User: The target is a PASTA domain-containing protein from Nocardioides, possibly just one domain of it.

Target sequence: MSKGPELVEVPGVRAQGVDAARAQLESLGFVVQVENISDYLGLGYVFRTDPGAGELVPKGSTITLFLV

Starting binder, a 77-residue minibinder: SREEIRRLSALIVYYIRRYANVIDRKEEVLRERRRRGGEDDEEDRRILRALERRLRALRRIIYALQRLLDEAEAREQ

What is the site like?

Expert: It combines target strand residues, including Y45, F47, R48 and V68, with loop residues R14, A15, I37, D39, Y40, L41 and L43. The binder meets it with two helices, the first carrying interface positions 12 to 27 and the second 59 to 66. All structures and binding effects here are computed, not measured, and may be mistaken.

User: For binding to the target, is I23V an upgrade or a downgrade?

Expert: A large predicted downgrade. Binder I23, on the first helix, rests against target I37, D39 and F47. Valine is one carbon shorter, and with it no reliable bound arrangement emerges. This particular interface may depend on that extra reach. The starting binder remains the working design.

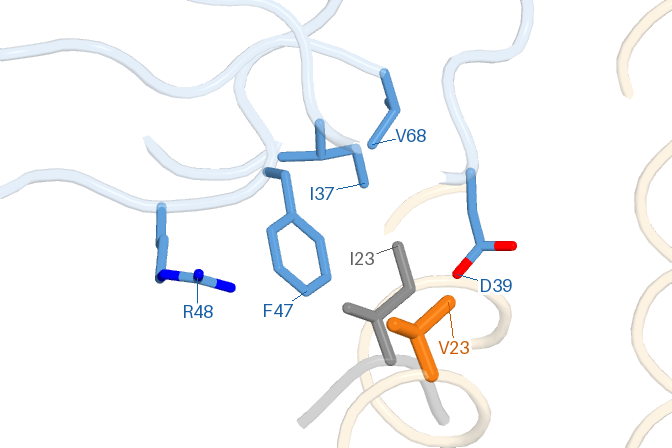
I23V near target I37, D39 and F47, with the old side chain gray, the new one orange and target residues blue. In every panel, a dashed line is a polar contact in that particular model; the description keeps to bonds found in a majority of the models.

User: Suppose someone swaps in A20M. Would that be an upgrade?

Expert: Yes, a large one in the predictions. Binder A20 reaches only target F47, while methionine also touches R14, A15 and V68. Its long, flexible, nonpolar side chain probably fills space that alanine leaves empty. Nearby, binder R17 gains target A15 and binder Y19 settles against D39, although binder I16 loses A15 and both I16 and Y19 lose V68. A20M enters the working design.

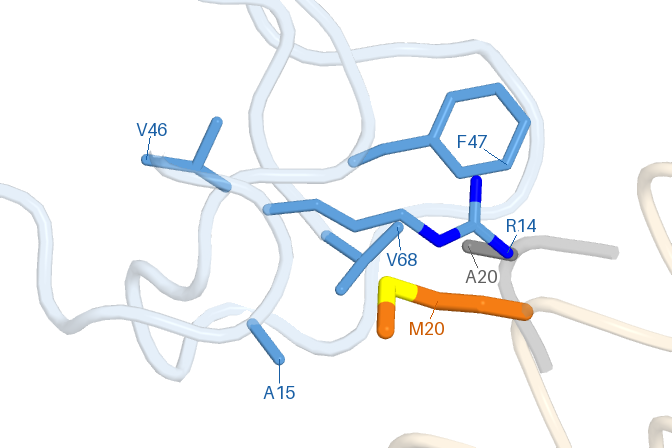
A20M among target R14, A15, F47 and V68.

User: Consider I16F/D24Y/Y63I. Does it raise, lower or preserve binding?

Expert: It lowers predicted binding sharply, leaving no dependable model of the complex. In the working design, binder I16 touches target Y45, D24 forms a salt bridge with target R14, and Y63 hydrogen-bonds to the backbone of target L41. The changes add bulk at 16 and remove the groups making both polar links, so any could be responsible.

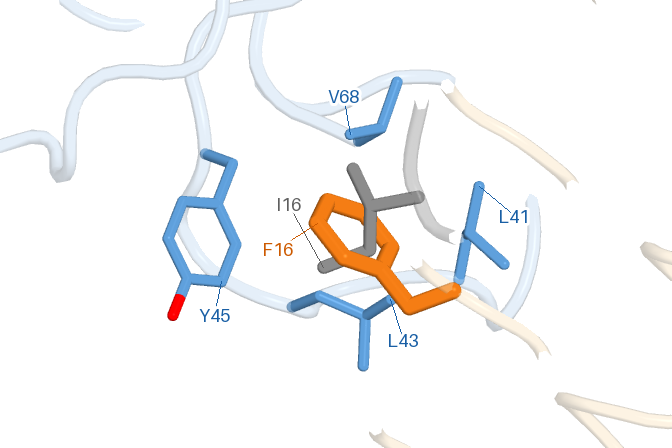
I16F near target L41, L43, Y45 and V68.

User: Tighter or looser after M20L/E52P/Y63L?

Expert: Looser, by prediction. Leucine at 20 touches the same target residues as methionine. Binder L63 meets target L43 but gives up tyrosine's hydrogen bond to the L41 backbone. E52P removes a negative charge near target D39, which might help, but proline makes no lasting contact and can disrupt a helix. Their separate effects are unknown.

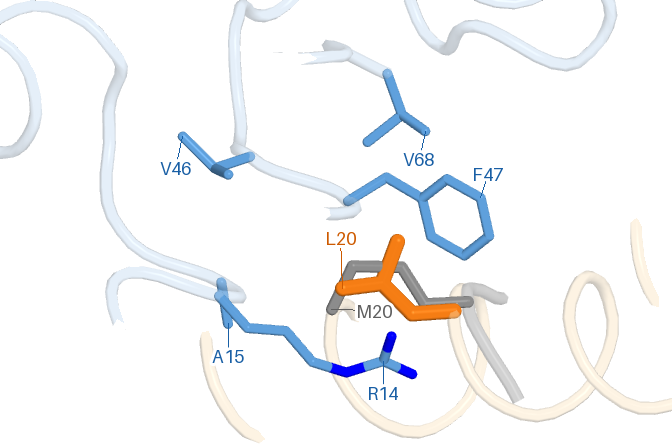
M20L beside target R14, A15, F47 and V68.

User: Is I16F/I23G/R59F an upgrade or a downgrade?

Expert: A severe computed downgrade, with no credible docking. Glycine removes the binder side chain lying against target I37, D39 and F47, and tends to weaken helices. Phenylalanine at 59 cannot reproduce arginine's hydrogen bond to the target Y40 backbone, and another at 16 might crowd target Y45. No single cause stands out.

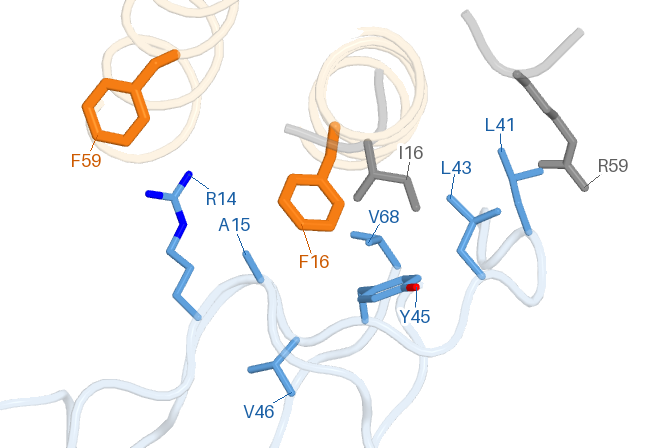
I16F and R59F with target residues including L41, L43 and Y45.

User: Suppose we try I16L alone. Is that an upgrade?

Expert: No, a predicted downgrade. Leucine keeps isoleucine's contact with target Y45 and adds A15, so the contacts don't explain the loss. The two are the same size, which suggests that where the side chain branches matters here.

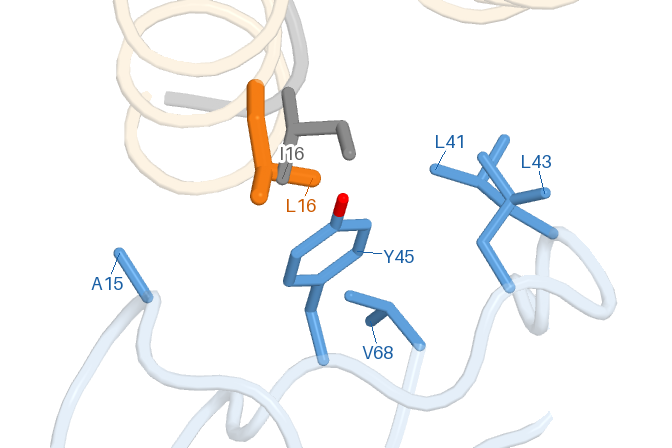
I16L near target A15 and Y45.

User: Consider Y19N/M20F/Y63F. What happens to binding?

Expert: It is expected to fall steeply, and the binder's placement becomes uncertain. Binder Y19 and Y63 hydrogen-bond to the target backbone at D39 and L41, respectively. Asparagine loses the ring at 19, phenylalanine loses the hydroxyl at 63, and a rigid ring replaces the flexible M20 beside target F47. Each is a plausible cost.

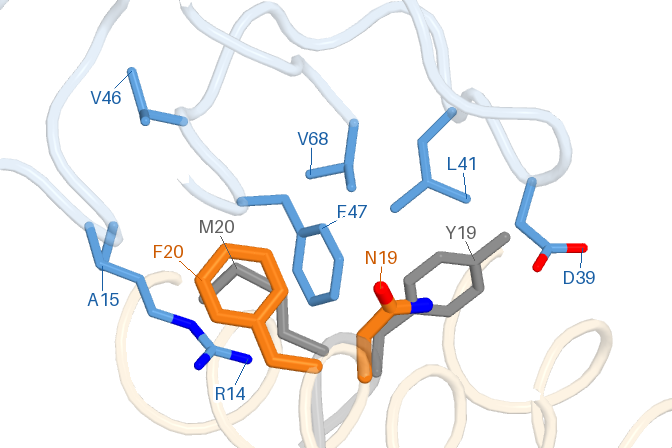
M20F and Y19N with target R14, D39, L41 and F47.

User: Tighter or looser with I62Y?

Expert: Much looser, as modelled. Binder I62, on the second helix, only grazes target L41 and L43. Tyrosine presses against both, but the binder shifts. New contacts form, including binder V13 with target L43, while binder I16 leaves target Y45, R17 leaves A15, and Y19 loses its hydrogen bond to D39. The ring seems to fit only by displacing the first helix.

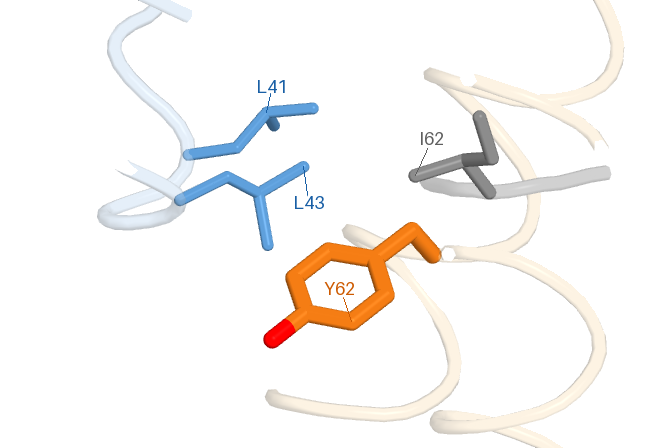
I62Y beside target L41 and L43, with the old binder overlaid on the new pose.

User: Is I16V/Y19F/I23V an upgrade or a downgrade?

Expert: A predicted upgrade. Binder V16 keeps target Y45 and gains L41. F19 gives up the hydrogen bond to the target D39 backbone but still lies against D39 and L41. V23 retains target I37 and F47 while releasing D39. Trimming all three side chains may let the helix seat better, though none can be credited alone. I23V is very unfavorable by itself in the starting binder, so its effect apparently depends on its neighbors. All three join A20M in the working design.

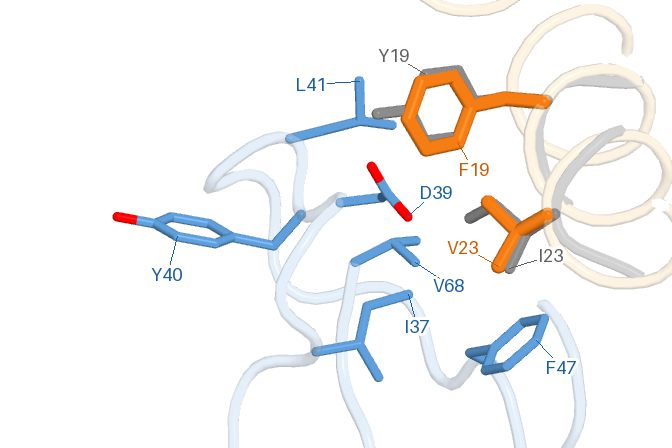
I23V and Y19F near target I37, D39, L41 and F47.

User: Suppose K26R/E27F/R59Y goes in. Would that improve binding?

Expert: No, the prediction is a large downgrade. Binder R26 keeps lysine's salt bridge to target D39 but not its close packing, and F27 touches target F47 as glutamate does. Y59 loses the Y40 backbone hydrogen bond and moves from target L41 to L43. Binder V16 and F19 also lose L41, and F19 loses D39. Despite new contacts elsewhere, this weaker hold on the loop may explain the drop.

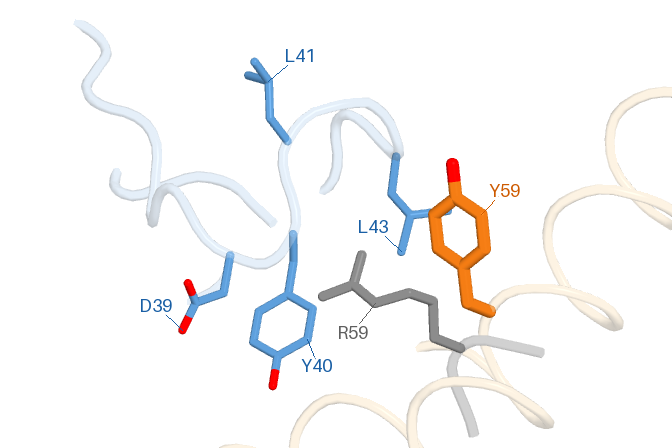
R59Y near target D39, Y40, L41 and L43.

User: Consider I12V/V13D/E27D. Does it raise, lower or preserve binding?

Expert: It roughly preserves it in the predictions. The shorter binder V12 only brushes target Y45, and D27 likewise draws back from target F47. Binder D13, however, rests against Y45 and hydrogen-bonds to it, where valine hardly reaches. Gains and losses may cancel, and the working design is unchanged.

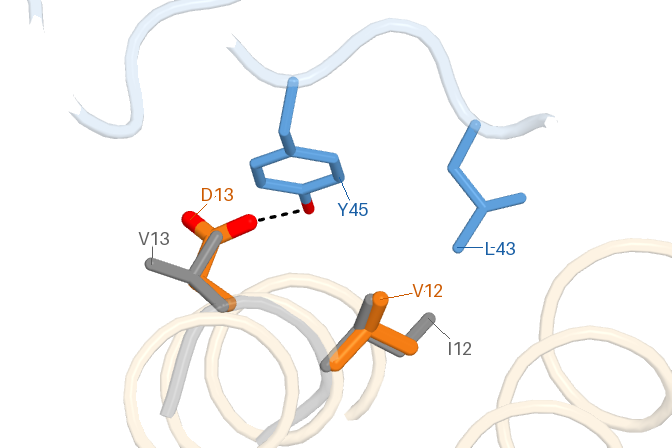
V13D and I12V beside target L43 and Y45.

User: Tighter or looser after R59Y by itself?

Expert: Looser, computationally. Tyrosine touches target L41 as arginine does, but the hydrogen bond to the target Y40 backbone disappears. Arginine's long, flexible chain and hydrogen-donating tip probably suit this loop better than a stiff ring.

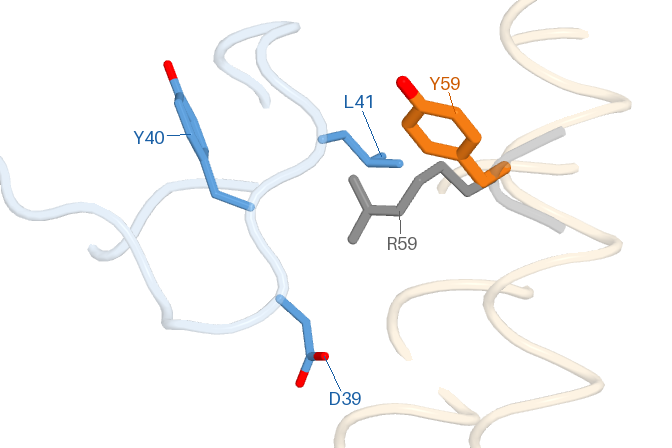
R59Y beside target Y40 and L41.

User: Is I12S/R17Y/F19Q an upgrade or a downgrade?

Expert: A major predicted downgrade, with no trustworthy bound structure. Binder I12 covers target Y45, R17 touches A15, and F19 lies against D39 and L41. Making 12 and 19 polar probably sacrifices hydrophobic packing, though the ring at 17 could also contribute.

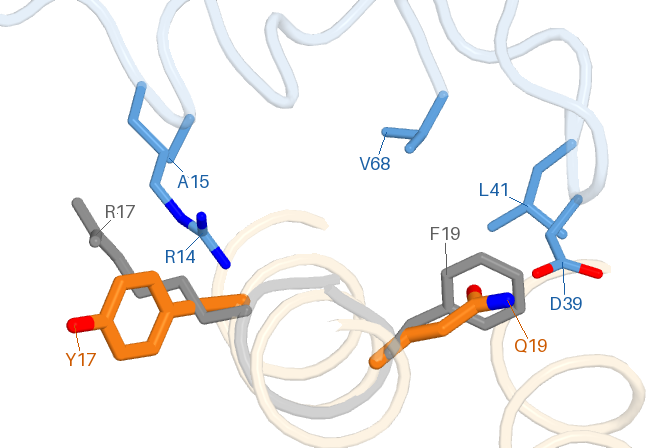
F19Q and R17Y near target A15, D39 and L41.

User: Suppose the change is I12Y/E27Q/I62L. An upgrade?

Expert: No, predicted binding falls heavily, and the complex has no convincing arrangement. In the working design, binder I12 meets target Y45, E27 meets F47, and I62 now sits against L41. Added bulk at 12, lost charge at 27 and altered branching at 62 are all possible causes.

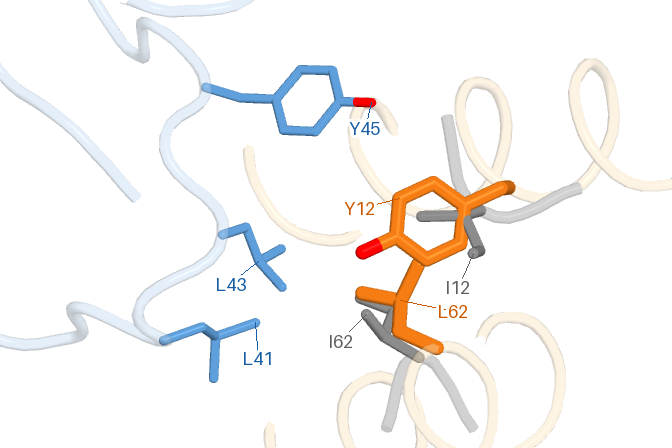
I12Y and I62L near target L41, L43 and Y45.

User: Consider R59F alone. Which way does binding go?

Expert: Down, according to the prediction. Phenylalanine keeps target L41, and binder V23 picks up target D39, but the Y40 backbone hydrogen bond is lost. Together with R59Y, this suggests that nonpolar contact cannot replace that bond.

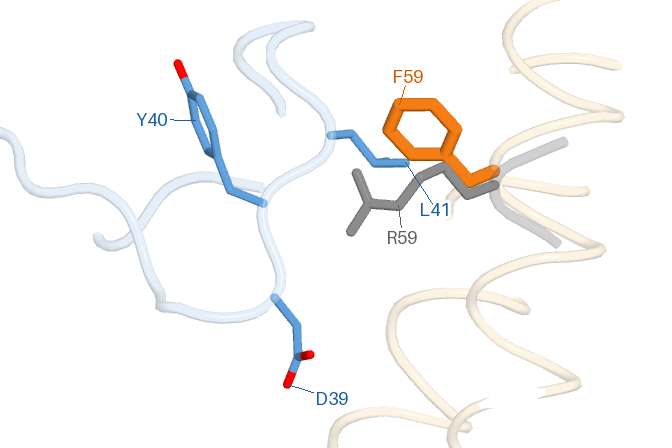
R59F beside target Y40 and L41.

User: Tighter or looser after N21Q?

Expert: Neither, really, as computed. Binder N21 hydrogen-bonds to target R14, while the longer glutamine only skims it. That bond seems to contribute little, perhaps because binder D24 also engages R14. The working design keeps N21.

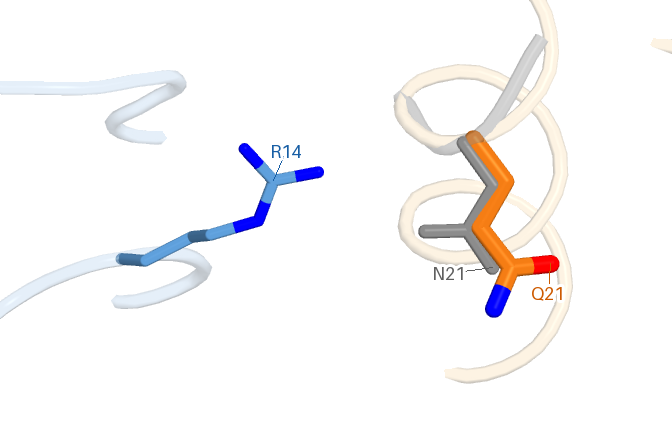
N21Q beside target R14.

User: Is M20I an upgrade or a downgrade?

Expert: A large predicted downgrade. Isoleucine still touches target R14, A15, F47 and V68, but binder V16 loses target L41. That alone hardly explains the size of the drop. Branching next to the backbone may fit this spot less well than methionine's slender chain.

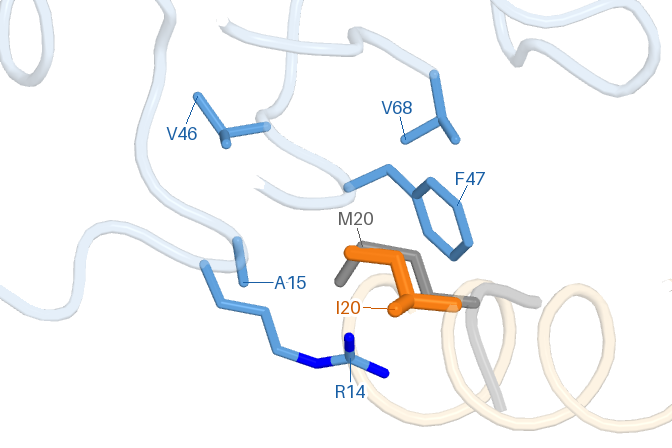
M20I among target R14, A15, F47 and V68.

User: Which design comes out best, and what does this target want?

Expert: The best is I16V/Y19F/A20M/I23V, predicted to bind far better than the starting binder, with a well-defined modelled interface.

Final sequence: SREEIRRLSALIVYYVRRFMNVVDRKEEVLRERRRRGGEDDEEDRRILRALERRLRALRRIIYALQRLLDEAEAREQ

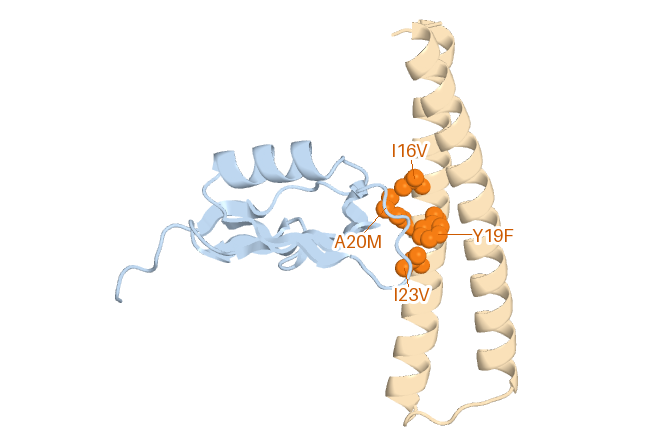
The whole final complex, with the target pale blue, the binder pale orange and side chains that differ from the start as orange spheres.

The predictions favor a closely fitted nonpolar face on the binder's first helix. The clearest preference is at 20, for a long, unbranched methionine reaching target R14, A15, F47 and V68. Around it, V16 meets target L41 and Y45, F19 meets D39 and L41, and V23 meets I37 and F47, a trio supported only as a set. Binder I12 adds cover over target Y45.

Polar groups border that face. The best-supported is binder R59, bonding to the target Y40 backbone. Binder Y63 bonds to the L41 backbone, and D24 and K26 pair with target R14 and D39, though none of these three is tested alone. Binder 21 accepts glutamine, and 12, 13 and 27 tolerate one modest joint change.

The predictions disfavor rings at binder 59 and 62, leucine at 16, alanine or isoleucine at 20, and shortening 23 alone in the starting binder. Designs with rings at 12 or 16, or polar residues at 19, also fare poorly, though always alongside other changes. Overall, the models favor side chains that fill the available space without displacing neighboring contacts.